# Mutational analysis of a minibinder against a Bacillus YolD-like protein

The target was a YolD-like family protein from Bacillus.

Target sequence: MLRDRGTIKWTAMMLPEHVARLKHDLAETKKTDKPIIDQQQTEEFESTIAYAMSVNKSLTFSVYNSGNINQLKGFTQYINYEKKMLHIKDLSHETHFIILDDIVGVSYD

Starting minibinder: SLFRLAMELFERNADRLAERYERLDSEEARQLFYNRAWAAPVLHVRENGGPGDDEEFMRFLEAFMQ

Here is the predicted structure of the unmutated complex.
Amino acid sequence: MLRDRGTIKWTAMMLPEHVARLKHDLAETKKTDKPIIDQQQTEEFESTIAYAMSVNKSLTFSVYNSGNINQLKGFTQYINYEKKMLHIKDLSHETHFIILDDIVGVSYD
Amino acid sequence: SLFRLAMELFERNADRLAERYERLDSEEARQLFYNRAWAAPVLHVRENGGPGDDEEFMRFLEAFMQ
């Protein structure tokens, strides 16, 4: 039976590590005390992330969580544009799921 | 957010992207295409000031792949 090769197949082939199956409710929920990142800075992060992905370069992300900032270095493997969620594979080949709204810094090192 | 606008471009062109991906003959070419094709909508939306039409995006992607 012929299957639709287009949208479904592309998505499945491009989604192996980011299956959005068990997303938590965190995507749209923010802590009340989080730093505010303005729109210009958000767009800078988005562009940096996209470009680094295009050239397969790792980034160091500063991620705010519950009053703490933790650093994650890794390669962006997938971007869930709707949920603004990144799938990042670290140097140990473990995959992390990071919400864009939780990112407070992005650098090449 | 550029990601939200980029989703619109990606959704509209997903079939074309999948066809191009399937025609590639090597794992290396497919990986390069994958990395570039996921990034291209974001970069295009930023440069263009919006999603634009599908022809503009596909031209951007072709240039970006070079």
């Amino acid at each position: 039976m012929l299957r639709d090769r287009g949208t479904i197949k592309w998505t499945a082939m491009m989604l192996p590590e980011h299956v959005a199956r068990l997303k938590h409710d965190l995507a749209e929920t923010k802590k009340t005390d989080k730093p505010i990142i303005d729109q210009q800075q958000t767009e800078e992060f988005e562009s940096t992330i996209a470009y680094a992905m295009s050239v397969n370069k790792s980034l160091t992300f500063s991620v705010y969580n519950s009053g703490n900032i933790n650093q994650l270095k890794g390669f962006t493997q997938y971007i869930n544009y709707e949920k603004k969620m990144l799938h990042i594979k670290d140097l140990s080949h473990e995959t992390h799921f990071i919400i864009l709204d939780d990112i407070v810094g992005v650098s090449y090192d | 957010s550029l990601f939200r606008l980029a989703m619109e471009l990606f959704e509209r062109n997903a079939d074309r992207l999948a066809e191009r991906y399937e025609r590639l003959d090597s794992e290396e070419a497919r990986q390069l295409f994958y990395n570039r094709a996921w990034a291209a909508p974001v970069l295009h939306v930023r440069e263009n000031g919006g999603p634009g039409d599908d022809e503009e995006f596909m031209r951007f992607l072709e240039a970006f792949m070079q």

All structures described here, and every gain, loss or lack of change in binding, were computed rather than measured.

## 1. L2F

The mutation L2F, in the binder's first helix, left predicted binding essentially unchanged. Like the leucine, the phenylalanine lay against target E43 and E46 and formed a backbone hydrogen bond to E46. The ring found no new partner, and elsewhere binder R36 lost its contact with target S54 and binder R46 its hydrogen bond to target S47. The starting design remained the running best.

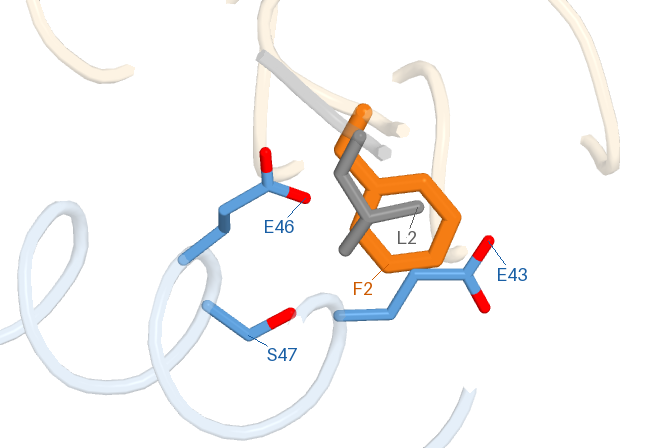
L2F beside target E43, E46 and S47, with the old side chain in gray, the new one in orange and target residues in blue. Only one of the repeated predictions is pictured each time, with dashes for its possible hydrogen bonds; the text follows the consensus of the predictions, so the two can differ.

## 2. L2K

With L2K, predicted binding was far weaker, and the mutant was discarded. It could not be placed reliably on the target, so no new contacts could be assigned. Lysine might seem a natural partner for target E43 and E46, but the tolerance of leucine and phenylalanine suggests that nonpolar contact with the glutamates' carbon chains mattered more than opposite charge.

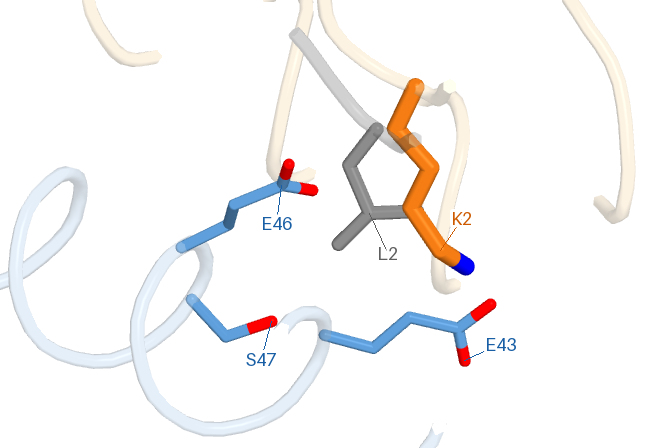
L2K with target E43, E46 and S47.

## 3. F3D

The neighbouring mutation F3D also made predicted binding far weaker than that of the starting design. Binder F3 had rested among target E46, I79, Y81, K84, L86 and L100, whereas the mutant had no dependable binding mode. Aspartate probably left this largely hydrophobic pocket unfilled while bringing a negative charge close to E46. F3 was retained.

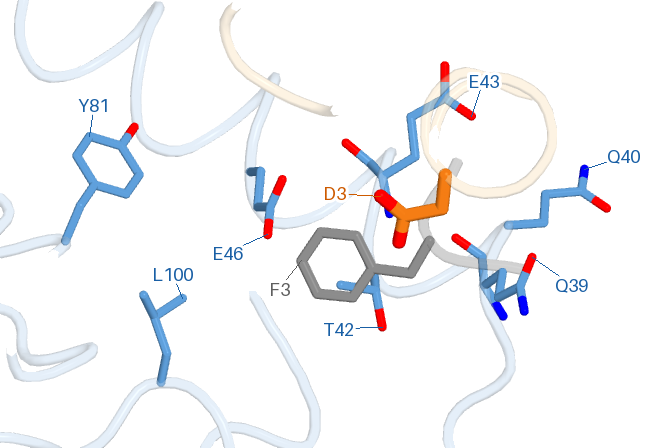
F3D with nearby target residues, including E43, E46, Y81 and L100.

## 4. M7D and E27D

Combining M7D in the first helix with E27D in the second gave far stronger predicted binding. Binder M7 had touched target Y81 and E82, while D7 touched only Y81; position 27 made no persistent target contact in either form. The binder shifted, bringing its F3 against target I49 and its R4 against target Y81, and its Q31 formed a hydrogen bond to the backbone of target Q77. Binder F3, N35 and W38 gave up contacts with target L86, S54 and Y78, respectively.

The gain may have come from this repositioning, but neither mutation was tested alone, so neither can be credited. Both were carried forward in the new running best.

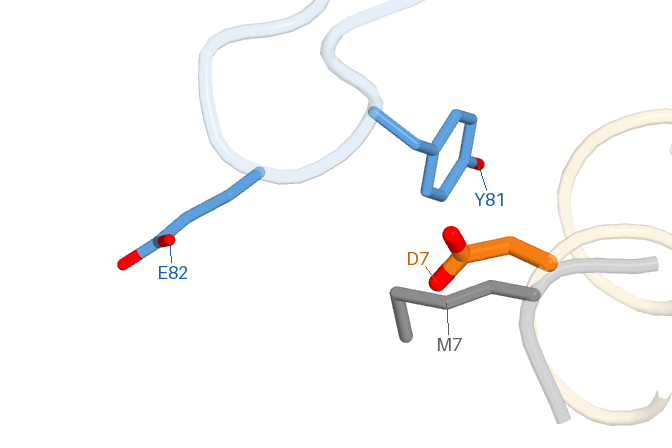
M7D beside target Y81 and E82.

## 5. F3R

Relative to the new running best, the F3R mutant was predicted to bind far more weakly and was dropped. The phenylalanine had been surrounded by target E46, I49, I79, Y81 and L100; with arginine, no trustworthy complex emerged. Although arginine could in principle pair with E46, burying its charge among the nonpolar residues was probably too costly.

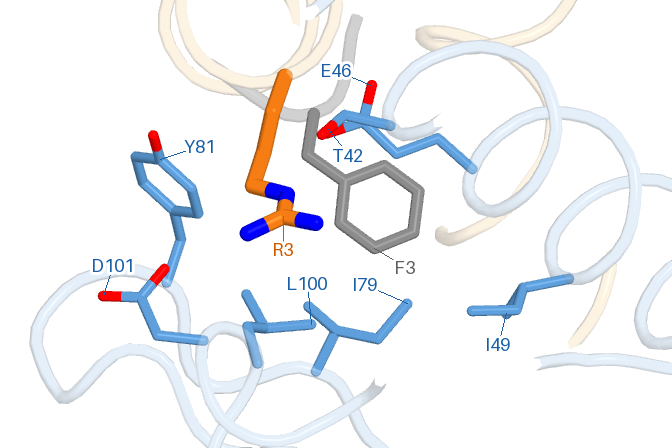
F3R, laid onto the earlier design's pose, with target E46, I49, I79, Y81 and L100.

## 6. A39I and V42T

Two mutations in the second helix, A39I and V42T, together made predicted binding far weaker. Binder A39 had touched target A50 and S54, but I39 reached only A50, which position 42 contacted both before and after. The binder moved, and its Y34, N35 and F64 lost interactions with target Q77, M53 and S54, respectively. Isoleucine may have crowded a close approach between helices, or threonine may have put a hydroxyl on a nonpolar surface. The effects could not be separated, and neither mutation was kept.

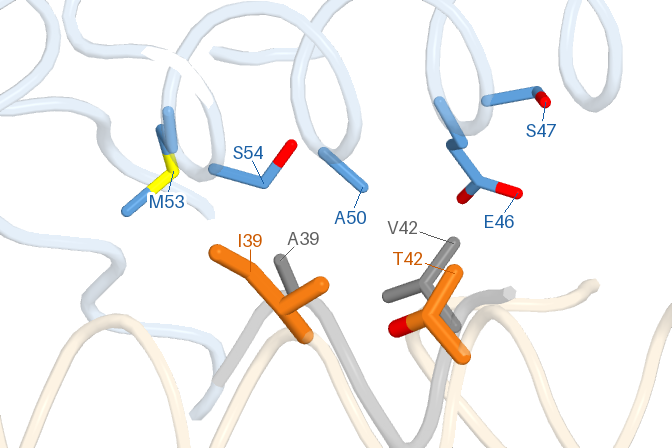
A39I and V42T with target E46, S47, A50, M53 and S54.

## 7. F3N

Far weaker predicted binding also followed F3N, which was rejected. The contacts of binder F3 around target I49, I79 and L100 gave way to a complex too uncertain to interpret. Because asparagine is neutral, charge alone could not account for the losses at this position. Aspartate, arginine and asparagine all lack a hydrophobic ring, which was the likelier common cause.

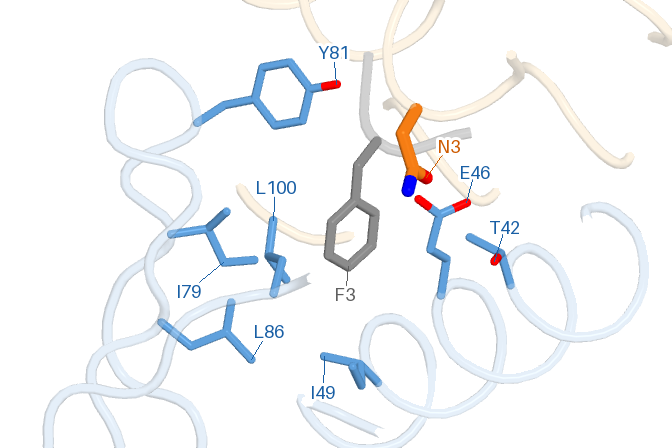
F3N, laid onto the earlier design's pose, among target E46, I49, I79, Y81, L86 and L100.

## 8. V42F

The single mutation V42F produced much weaker predicted binding. Valine had touched only target A50, and phenylalanine extended to E46 and S47 as well. However, binder L2 lost its nonpolar contact with target E46, and binder L43 parted from target A50. The ring probably took up room at the expense of its neighbours, so its wider reach did not amount to a better fit. V42 stayed.

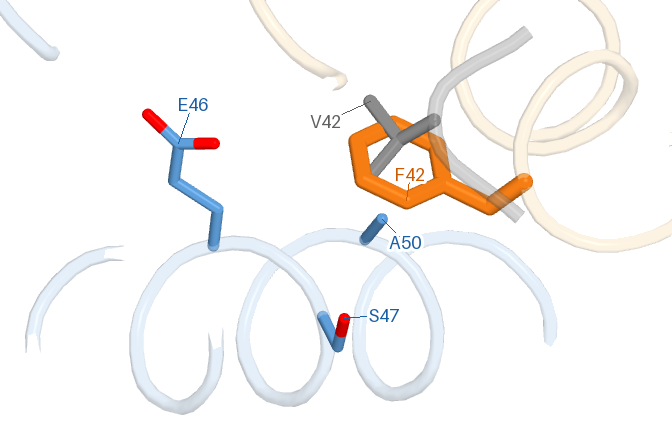
V42F against target E46, S47 and A50.

## 9. N35F

Predicted binding was about the same after N35F, in the second helix. Asparagine had touched target M53 and hydrogen-bonded to its backbone; phenylalanine gave up that bond but contacted both M53 and Q77. Among other changes as the binder shifted, its Y34 replaced its Q31 as a hydrogen-bond partner of the target Q77 backbone. Gains and losses apparently balanced, and the running best was unchanged.

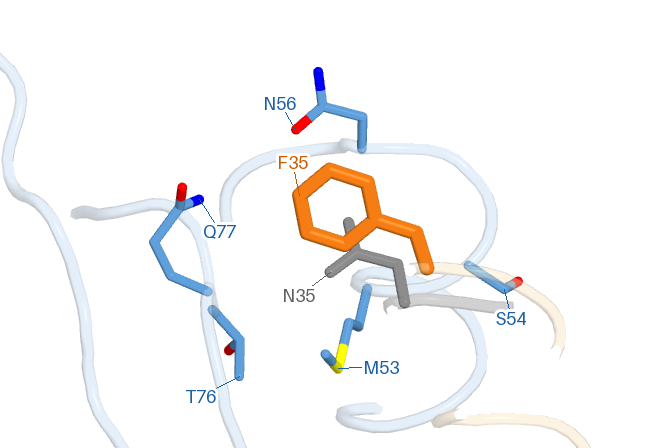
N35F with target M53, S54, N56, T76 and Q77.

## 10. D7Q and R46N

The mutant carrying D7Q and R46N showed weaker predicted binding. Binder Q7 touched target Y81 and E82, as methionine had, and the binder shifted, losing the F3, R4 and Q31 contacts gained in mutant 4. In the second helix, binder R46 had formed a salt bridge with target E44 and a hydrogen bond to target S47, whereas the shorter, neutral N46 only grazed S47. Either mutation could have been responsible, and both were discarded.

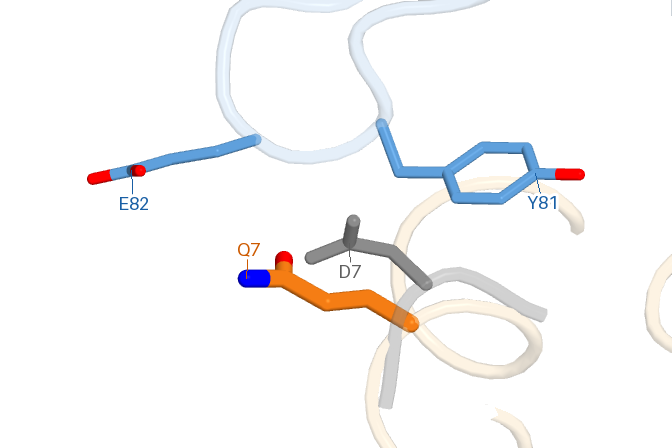
D7Q beside target Y81 and E82.

## 11. W38F and V42F

When W38F was paired with V42F, predicted binding became far weaker. In the running best, binder W38 lay against target M53 and I79 and binder V42 against target A50, but the mutant's placement was unreliable. Since V42F had already caused a large loss alone, the result said little about W38F. The pair was not retained.

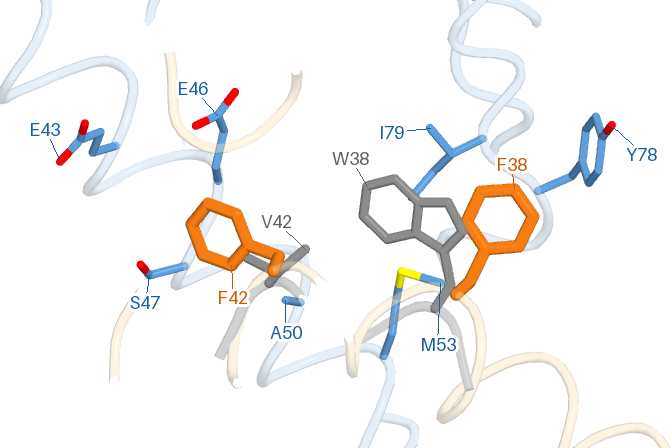
W38F and V42F, laid onto the earlier design's pose, with target E46, S47, A50, M53, Y78 and I79.

## 12. V42H

V42H likewise left predicted binding far weaker and was set aside. Like phenylalanine, histidine reached beyond target A50 to E46 and S47, and binder L2 again lost its nonpolar contact with E46. Binder Y34 also separated from target Q77. That rings of such different polarity behaved alike pointed to size as the problem.

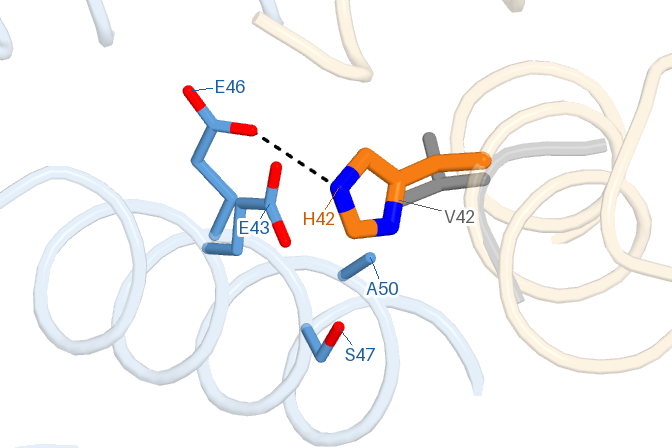
V42H with target E43, E46, S47 and A50, the old binder laid onto the new pose.

## 13. L43F

One position further along the second helix, L43F made predicted binding stronger. Leucine had contacted only target A50; phenylalanine kept that contact and added Y51. Elsewhere, binder L32 met target N56 and binder F64 left target S54. Unlike position 42, this site apparently had room for a ring and an aromatic partner within reach. L43F joined M7D and E27D in the running best.

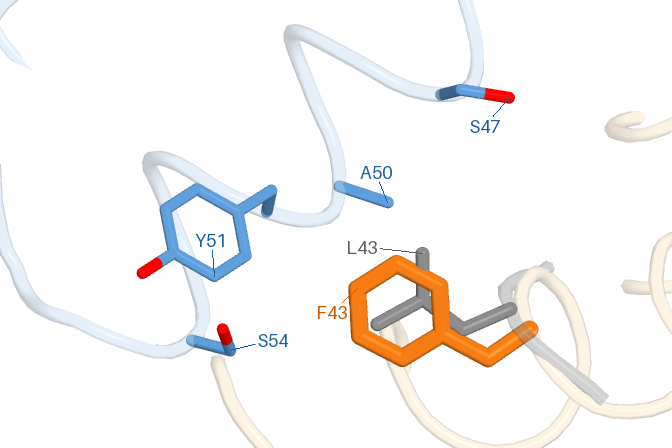
L43F with target S47, A50, Y51 and S54.

## 14. F3I and F43I

Introducing F3I and F43I together resulted in far weaker predicted binding. Binder I3 still touched target E46, Y81 and L100, but lost I49, I79 and the backbone hydrogen bond to E46. Binder I43 made no lasting target contact. Hydrophobicity alone thus seemed insufficient at one or both sites, perhaps because a short, branched side chain cannot match a ring's reach. Both phenylalanines were kept.

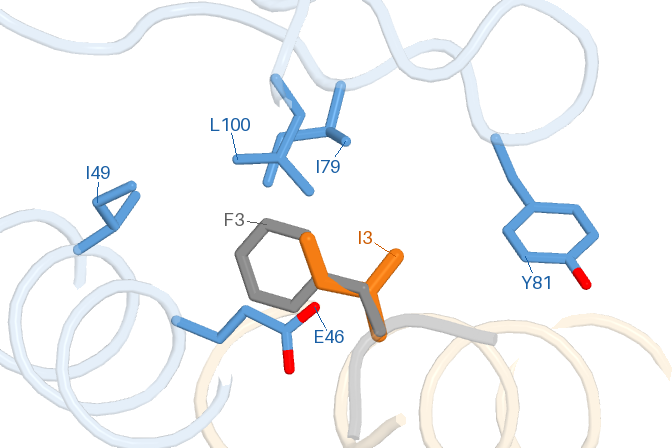
F3I among target E46, I49, I79, Y81 and L100.

## 15. P41S

The P41S mutant had stronger predicted binding than the running best. Neither residue at position 41 made sustained contact with the target. Binder F64 regained target S54 while binder L32 lost target N56, an exchange that did not clearly explain the gain. Proline lacks the amide hydrogen needed for helical hydrogen bonding, so serine may have allowed a more regular second helix. The mutant became the running best.

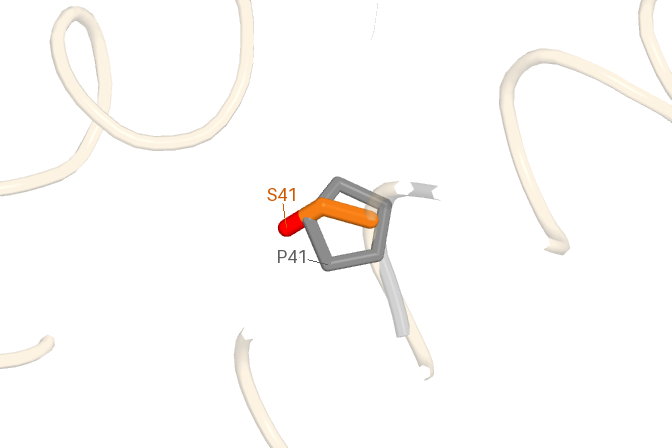
P41S, with the old binder laid onto the new pose and no target residue near enough to be drawn.

## 16. N35I

Predicted binding was weaker with N35I. Isoleucine touched target M53 and Q77 but lost asparagine's hydrogen bond to the M53 backbone. The binder shifted, and its F3, Q31 and Y34 lost contacts with target I79, Q77 and M53, respectively. N35F had given up the same bond without penalty in an earlier background, so isoleucine's branching near the backbone and the accompanying shift were more plausible causes. N35 was retained.

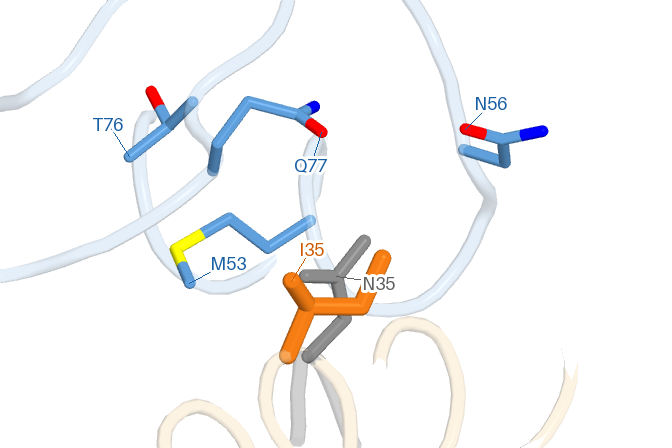
N35I with target M53, N56, T76 and Q77.

## 17. W38F

On its own, W38F made no appreciable difference to predicted binding. The smaller ring preserved the contacts with target M53 and I79, suggesting that tryptophan's extra bulk was dispensable. Nearby, binder N35 moved its hydrogen bond from the backbone of target M53 to that of T76. The result supported V42F as the main liability in mutant 11, but W38F was not adopted.

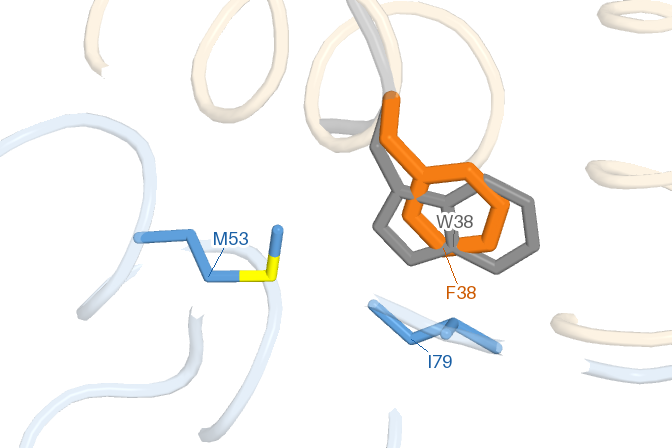
W38F against target M53 and I79.

## 18. F10Y

F10Y, in the first helix, was also neutral for predicted binding. Neither ring engaged the target consistently, so the added hydroxyl presumably had little to offer the interface. Binder L32 picked up a contact with target N56 without evident benefit, and the running best stood.

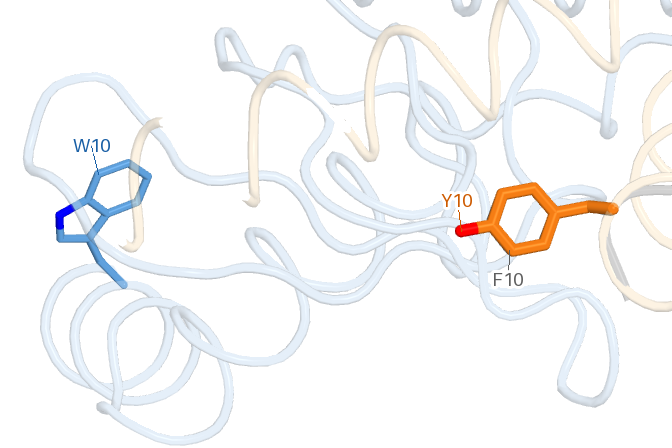
F10Y with target W10.

## The final design and the target's preferences

The best design overall was mutant 15, which carried M7D, E27D, P41S and L43F. Its predicted binding was far stronger than that of the starting design, and its interface was modelled with confidence.

Final sequence: SLFRLADELFERNADRLAERYERLDSDEARQLFYNRAWAASVFHVRENGGPGDDEEFMRFLEAFMQ

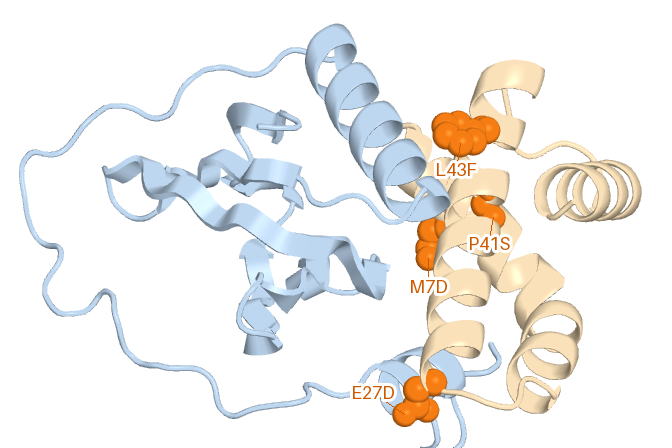
The whole final complex, with the target in pale blue, the binder in pale orange and side chains that differ from the start as orange spheres.

In the binder's first helix, the predictions favored a nonpolar residue at position 2, either leucine or phenylalanine, against target E43 and E46. They also favored phenylalanine at position 3, in the pocket formed by target I49, I79, Y81 and L100. Aspartates at binder positions 7 and 27 were beneficial as a pair.

In the second helix, they favored compact A39 and V42 facing target A50, phenylalanine at position 43 beside target Y51, and serine over proline at position 41. Tryptophan or phenylalanine served at position 38, against target M53 and I79, and asparagine or phenylalanine at position 35. Support for binder A39, and for binder R46 near target S47, came only from double mutants.

The substitutions to avoid, according to these predictions, were lysine at binder position 2, charged or polar residues at 3, isoleucine at 35, rings at 42, and isoleucine at 3 and 43 together.